The target is a DUF1285 domain-containing protein from Bdellovibrionota.

Target sequence: MADHPDSHPIFVDRETIRLTKEGVFLSDGDEITHGKTVAAFHRFLDRDGEGYFIRIGGDFKRIEVEDTARFVTGIAWKSETEPVELTLASGERENLDPSTIAFRPGRLTCRVGAKREEAKFLRQAYLELLMHALADENGYTLRLGGKTIALGKL

Starting binder: MREREEAREEEFERFLKAFEDRSEDDGDGSDGGERRRQIRRILIMLHIGLLEIVEILNDKDMDPEEKKKELKELMKEIESNVKRLDELLDAL

In silico complex, binder last:
Amino acid sequence: MADHPDSHPIFVDRETIRLTKEGVFLSDGDEITHGKTVAAFHRFLDRDGEGYFIRIGGDFKRIEVEDTARFVTGIAWKSETEPVELTLASGERENLDPSTIAFRPGRLTCRVGAKREEAKFLRQAYLELLMHALADENGYTLRLGGKTIALGKL
Amino acid sequence: MREREEAREEEFERFLKAFEDRSEDDGDGSDGGERRRQIRRILIMLHIGLLEIVEILNDKDMDPEEKKKELKELMKEIESNVKRLDELLDAL
Repeated sequence: MADHPDSHPIFVDRETIRLTKEGVFLSDGDEITHGKTVAAFHRFLDRDGEGYFIRIGGDFKRIEVEDTARFVTGIAWKSETEPVELTLASGERENLDPSTIAFRPGRLTCRVGAKREEAKFLRQAYLELLMHALADENGYTLRLGGKTIALGKL
Repeated sequence: MREREEAREEEFERFLKAFEDRSEDDGDGSDGGERRRQIRRILIMLHIGLLEIVEILNDKDMDPEEKKKELKELMKEIESNVKRLDELLDAL
């Protein structure tokens, strides 16, 4: 349900919208801060063969994406044997697929949604997941949904 | 230089492993065992945080003002973890 009953355009003509590496939308360099607008932009962000865009009802805008287009803003940890539930910047939730995790100090990503797009963990979610790391003879690991994921030797 | 840093990191990981092994000897579910697990987890997070500092300092493409900002925020996180570690150590 993306249409407003009011006929005001969502996008200003020739406006440049950029999604930063921190998950912030900028309009001509100025941060868009209205929470419902930001959530809608994340939710209705999509891509085709020419790049990324936002489509809300009849309104359409190509956007620039600096790093990833998807972001993990939170997690719900239950146990080492149960799936970790992700909260995405769109507000959508899904289970983490541990096989898609990529890690280096300061960057944690996975794949999300039907298109299996790269999603970057924002700082709070990054720290929340890493607090469950364990050490063994081969380095640091995460035990996620009954699987052991190597974070590598650091 | 790189070889010496890698050797220090391997020593730290061996320390964490030996510390974890002692916690398992305390028995499952004991207050001492849980406290040692919490200490280990904080030490791992501190170690990763220090490696993040190295990553930022070595990033030749990052804007200098951005580096300064990220390093400042990272230091706040490290300080918080050190405070938590201190509290756990006081309870030993």

All structures and binding outcomes here are computed, not measured.

## Mutant 1

The binder changes E to D at position 9, R to L at position 41 and M to F at position 45. M45 rests against target L127, L130 and M131, while E9 and R41 only graze the target. The mutant ranks far lower than the start, with no reliable placement. A rigid ring may fit poorly at 45, though that mutation is not isolated.

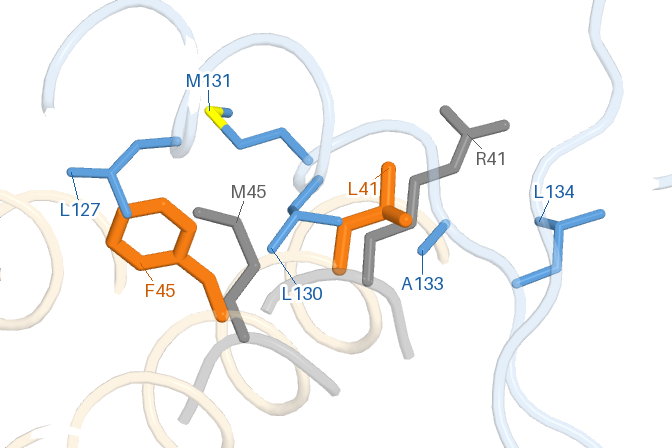
M to F at 45 and R to L at 41 near target L127, L130 and M131, with old side chains gray, new ones orange and target residues blue. Here and below, any dashes link polar atoms that lie close in one sampled model; only those that persist from model to model count as bonds in the text.

## Mutant 2

The mutation is I to F at position 48, which touches target F103, L130, Y140 and L154. It is predicted to impair binding. The ring adds target L151, but binder E52 loses its hydrogen bond to target Y126, so the extra bulk may disturb its neighbors.

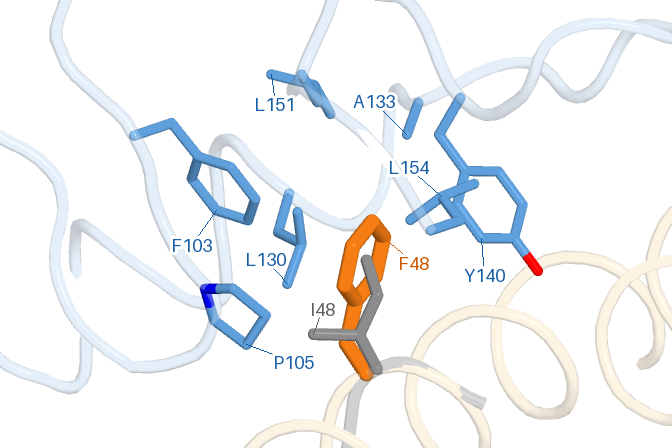
I to F at 48 among target F103, L130, Y140, L151 and L154.

## Mutant 3

This mutant combines F to V at position 12, K to R at position 17 and E to D at position 52. F12 grazes target Y140, K17 touches target D136, and E52 forms a salt bridge with target R123 and a hydrogen bond with target Y126. Expected affinity falls sharply, and no dependable complex emerges. Aspartate may be too short to reach E52's partners.

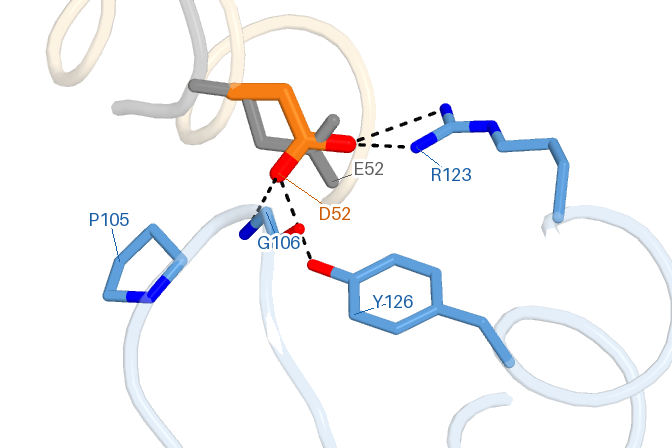
E to D at 52 beside target P105, G106, R123 and Y126.

## Mutant 4

The mutations are K to E at position 17, I to Y at position 44 and E to R at position 52. On the target, K17 meets D136, I44 meets A133, L134 and Y140, and E52 pairs with R123. The mutant ranks far lower, and its placement is uncertain. Repulsion from R123 and crowding at 44 are both plausible causes.

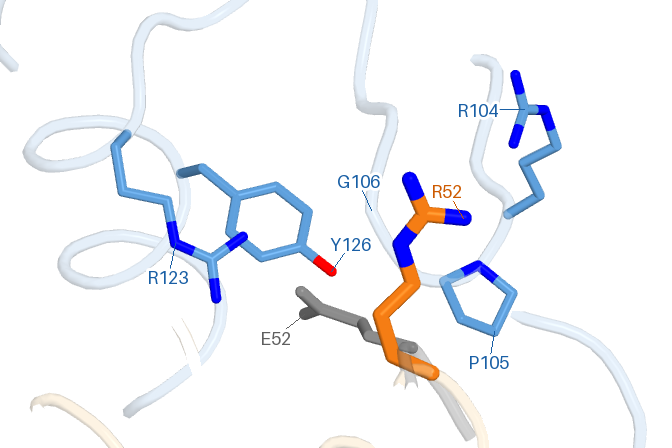
E to R at 52, overlaid on the earlier pose, near target R104, R123 and Y126.

## Mutant 5

The binder takes M to L at position 45, L to A at position 51 and E to M at position 73. M45 covers target L127, L130 and M131, L51 meets target P105 and L154, and E73 has no lasting contact. The modelled interface improves, making this the running best. L45 retains only M131, A51 keeps both partners and M73 stays free. Binder H47 gains target L154 and binder E55 gains target P105, so smaller side chains may let the second helix settle closer.

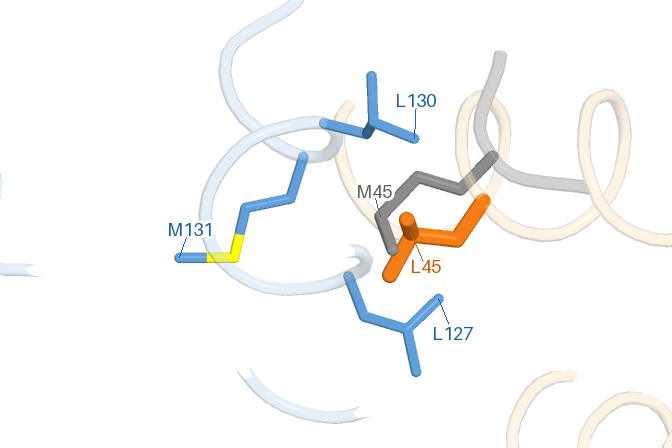
M to L at 45 beside target L127, L130 and M131.

## Mutant 6

The sole mutation is I to T at position 44, where isoleucine touches target A133 and Y140. It is predicted to improve binding and is carried forward. T44 keeps only Y140, the binder shifts, and its R4 forms a salt bridge with target E22. The smaller side chain probably permits this repositioning.

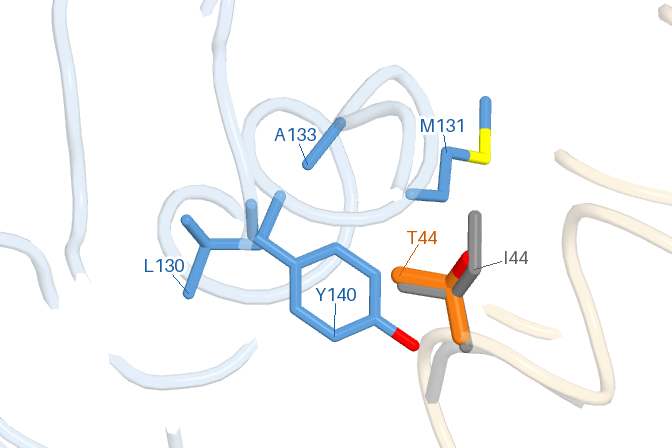
I to T at 44 near target A133 and Y140.

## Mutant 7

Here E to V at position 9 accompanies I to F at position 48 and N to D at position 58. Only I48 has steady target contacts, with Y126 and L130. The mutant ranks lower. F48 spreads across target F103, L130, A133, Y140, L151 and L154, but binder R8 and E11 lose target R123. Losses along the first helix may outweigh the ring's gains.

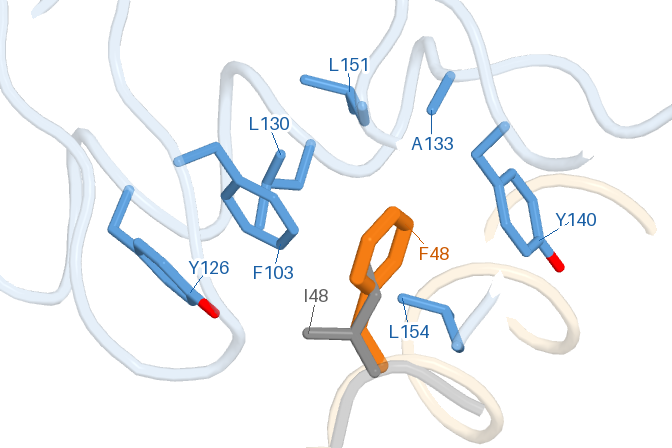
I to F at 48 amid target F103, Y126, L130 and Y140.

## Mutant 8

The mutations are R to Q at position 41, I to F at position 48 and L to V at position 71. R41 touches target M131, I48 touches target Y126 and L130, and L71 lacks a steady partner. The combination is expected to enhance affinity and becomes the running best. Q41 keeps M131, and F48 nestles among target F103, L130, A133, Y140 and L154, although binder E52 loses target Y126. Since F48 also appears in lower-ranking mutants, its value seems to depend on context, or the gain comes from Q41 or V71.

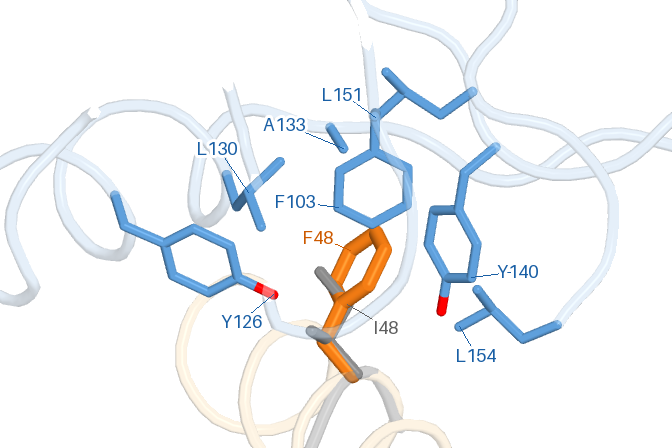
I to F at 48 facing target F103, L130, A133, Y140 and L154.

## Mutant 9

This mutant carries A to R at position 7, R to L at position 36 and D to N at position 86. A7 brushes target V24, and the others have no persistent contacts. It ranks higher, and all three mutations are kept. R7 lies against V24 and forms a salt bridge with target E31. This likely explains the gain, since L36 and N86 remain unengaged.

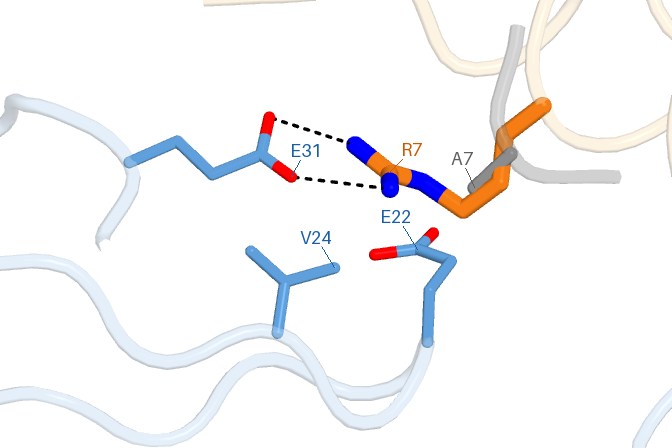
A to R at 7 near target E22, V24 and E31.

## Mutant 10

The mutation is L to Y at position 45, which in the running best touches target L127, L130 and M131. The modelled interface deteriorates greatly. Y45 reaches only M131, suggesting that a bulky ring with a polar tip cannot settle into this hydrophobic patch.

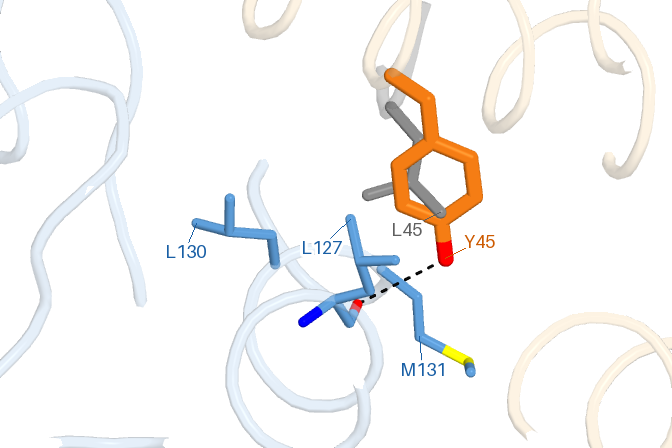
L to Y at 45 beside target L127, L130 and M131.

## Mutant 11

The binder changes R to G at position 7, E to T at position 52 and E to V at position 55. R7 pairs with target E31, E52 pairs with target R123, and E55 touches target P105. These mutations are predicted to impair binding severely. T52 gains a hydrogen bond to the backbone of target G106 and V55 keeps P105, but both salt bridges vanish, probably the main cost.

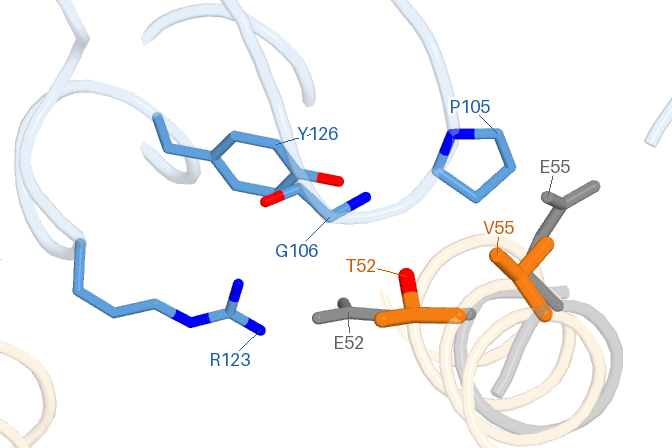
E to T at 52 and E to V at 55 near target P105, G106 and R123.

## Mutant 12

The mutations are M to F at position 1, F to Y at position 12 and E to A at position 55. M1 is unengaged, F12 touches target L127, and E55 touches target P105. Predicted binding is essentially unchanged, so the running best stays. Y12 keeps L127 while A55 only skims P105, suggesting that glutamate at 55 contributes little.

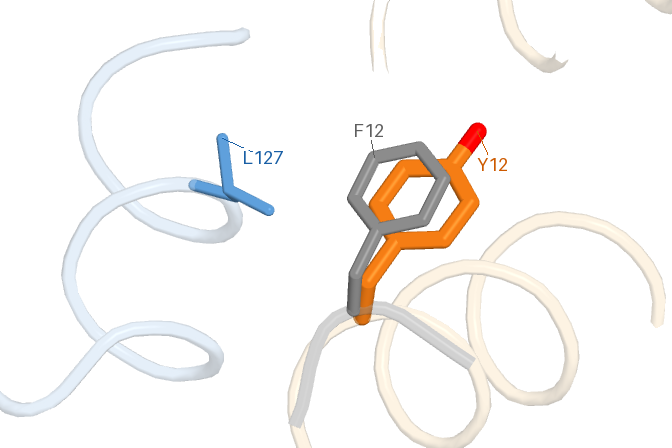
F to Y at 12 beside target L127.

## Mutant 13

L to R at position 45 replaces the leucine lying against target L127, L130 and M131. This is expected to reduce affinity greatly. R45 loses L130, the binder moves, and its R4 and R7 lose their salt bridges. The patch probably cannot accommodate a long, charged side chain.

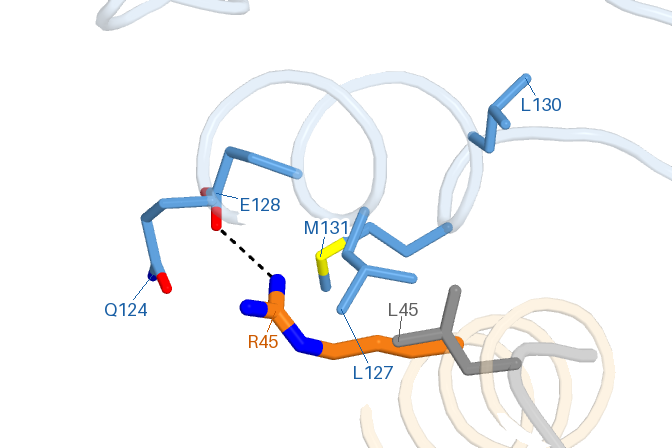
L to R at 45 near target L127, L130 and M131.

## Mutant 14

R to D at position 7 alters the residue that touches target V24 and pairs with target E31. The mutant ranks lower. D7 loses V24 and puts a negative charge near E31. This single mutation supports the inference that arginine's reach and positive charge suit the site.

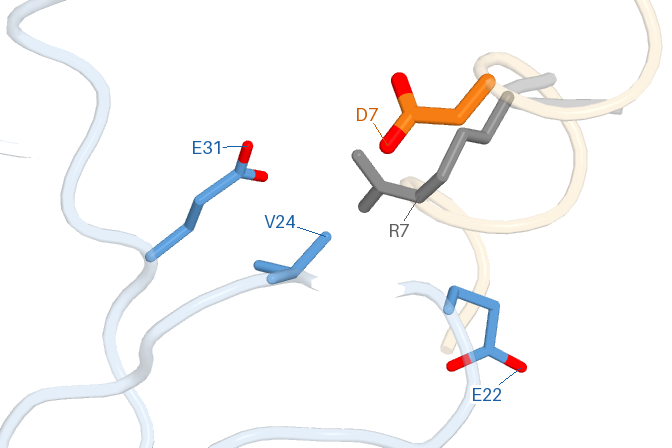
R to D at 7 near target E22, V24 and E31.

## Mutant 15

This mutant has R to Q at position 8, A to G at position 18 and R to E at position 37. R8 sits against the like-charged target R123, A18 grazes target E128, and R37 is unengaged. It ranks about the same and is not kept. Q8 touches R123 without repulsion, but binder R22 loses its salt bridge with target E128, so the effects may cancel.

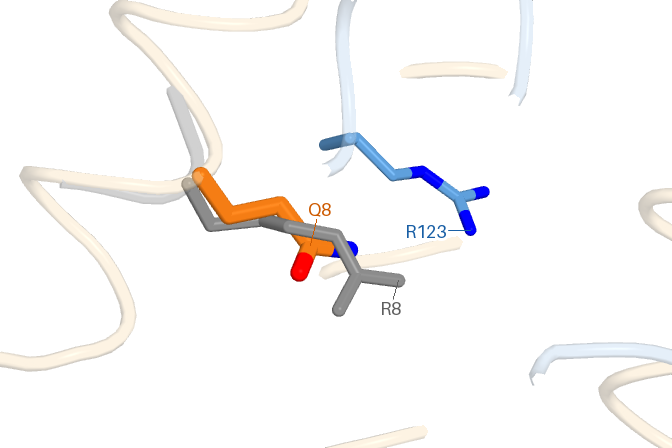
R to Q at 8 beside target R123.

## Mutant 16

The mutations are E to A at position 11, F to W at position 15 and E to Y at position 77. On the target, E11 touches R123 and hydrogen-bonds to Q124's backbone, F15 covers L127, E128 and M131, and E77 pairs with R123. The modelled interface deteriorates sharply. In a shifted pose, Y77 meets target Q124 and L127, while A11 and W15 have no steady partners. The first helix seems to lose important anchors.

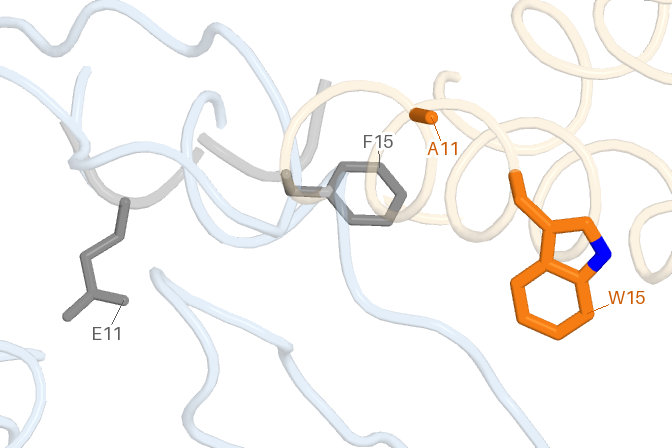
F to W at 15 and E to A at 11, with the old binder overlaid on the new pose and no target residue close enough to draw.

## Mutant 17

The binder takes E to R at position 11, F to V at position 12 and L to I at position 74. E11 engages target R123 and Q124, F12 touches target L127, and L74 brushes R123. The mutant ranks far lower. The binder repositions, with R11 pairing with target D59 and V12 meeting target I10 and T37. Repulsion from R123 and loss of the ring may dislodge the first helix.

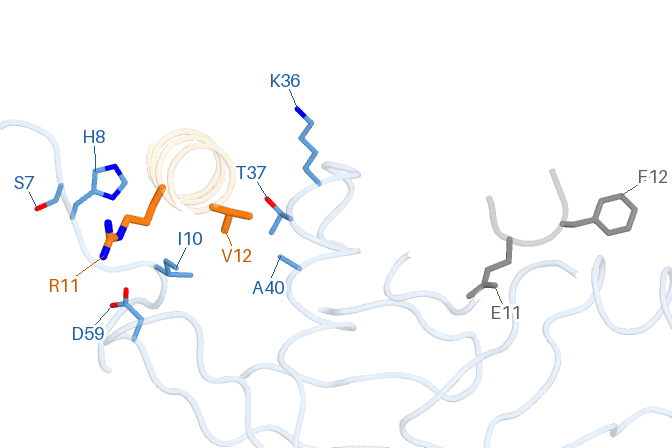
E to R at 11 and F to V at 12, with the old binder overlaid on the new pose, near target I10, T37 and D59.

## Mutant 18

The mutations are R to L at position 22, A to Y at position 51 and E to R at position 55. Binder R22 pairs with target E128, A51 touches target P105 and L154, and E55 also touches P105. A large drop in affinity is expected. Y51 hydrogen-bonds to L154's backbone and R55 adds target G106, but the pose shifts and the salt bridges from binder positions 4, 7 and 22 disappear. Tyrosine's bulk may push the binder out of register.

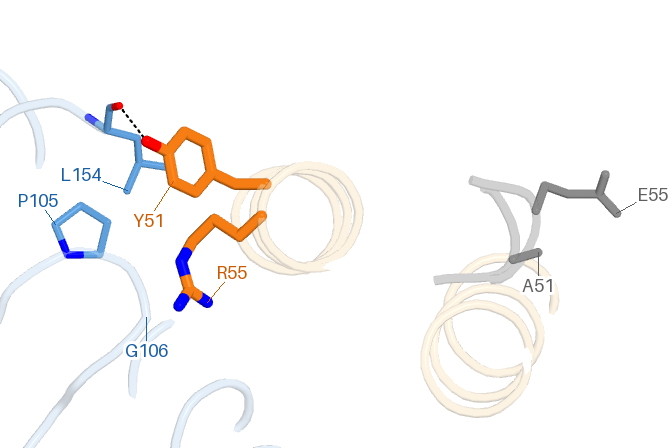
A to Y at 51 and E to R at 55, with the old binder overlaid on the new pose, near target P105, G106 and L154.

## What the predictions favor

Mutant 9 is the overall best, carrying the mutations of mutants 5, 6 and 8 along with its own. It ranks far higher than the start, with a confidently predicted interface.

Final binder: MREREERREEEFERFLKAFEDRSEDDGDGSDGGERLRQIRQILTLLHFGLAEIVEILNDKDMDPEEKKKEVKMLMKEIESNVKRLNELLDAL

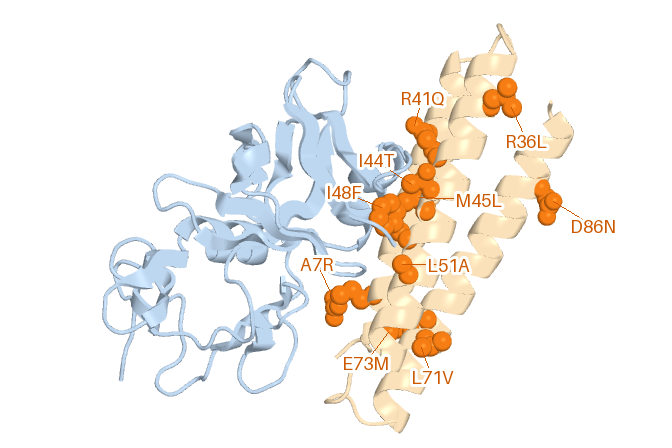
The final complex, with the target pale blue, the binder pale orange and side chains that differ from the start as orange spheres.

The predictions favor a hydrophobic center ringed by complementary charges. Binder L45, F12, F15 and F19 together cover target L127, L130 and M131, and position 45 prefers a medium-sized aliphatic side chain. H47 hydrogen-bonds to target Y140, while F48 occupies the neighboring hydrophobic pocket, though that ring ranks higher only alongside Q41 and V71. Small residues appear to suit positions 44 and 51, with the clearest evidence for threonine at 44.

Around this center, the models favor arginines at binder positions 4, 7 and 22, facing target E22, E31 and E128 respectively, and glutamates at 11, 52 and 77 near target R123. Positions 8 and 55 seem more tolerant.

The predictions disfavor tyrosine or arginine at 45 and aspartate at 7. Combined mutations also suggest avoiding bulky rings at 44 and 51, valine at 12, tryptophan at 15, and replacement of E11 or E52. A new local contact tends not to help when it costs the first helix its modelled hold on the target.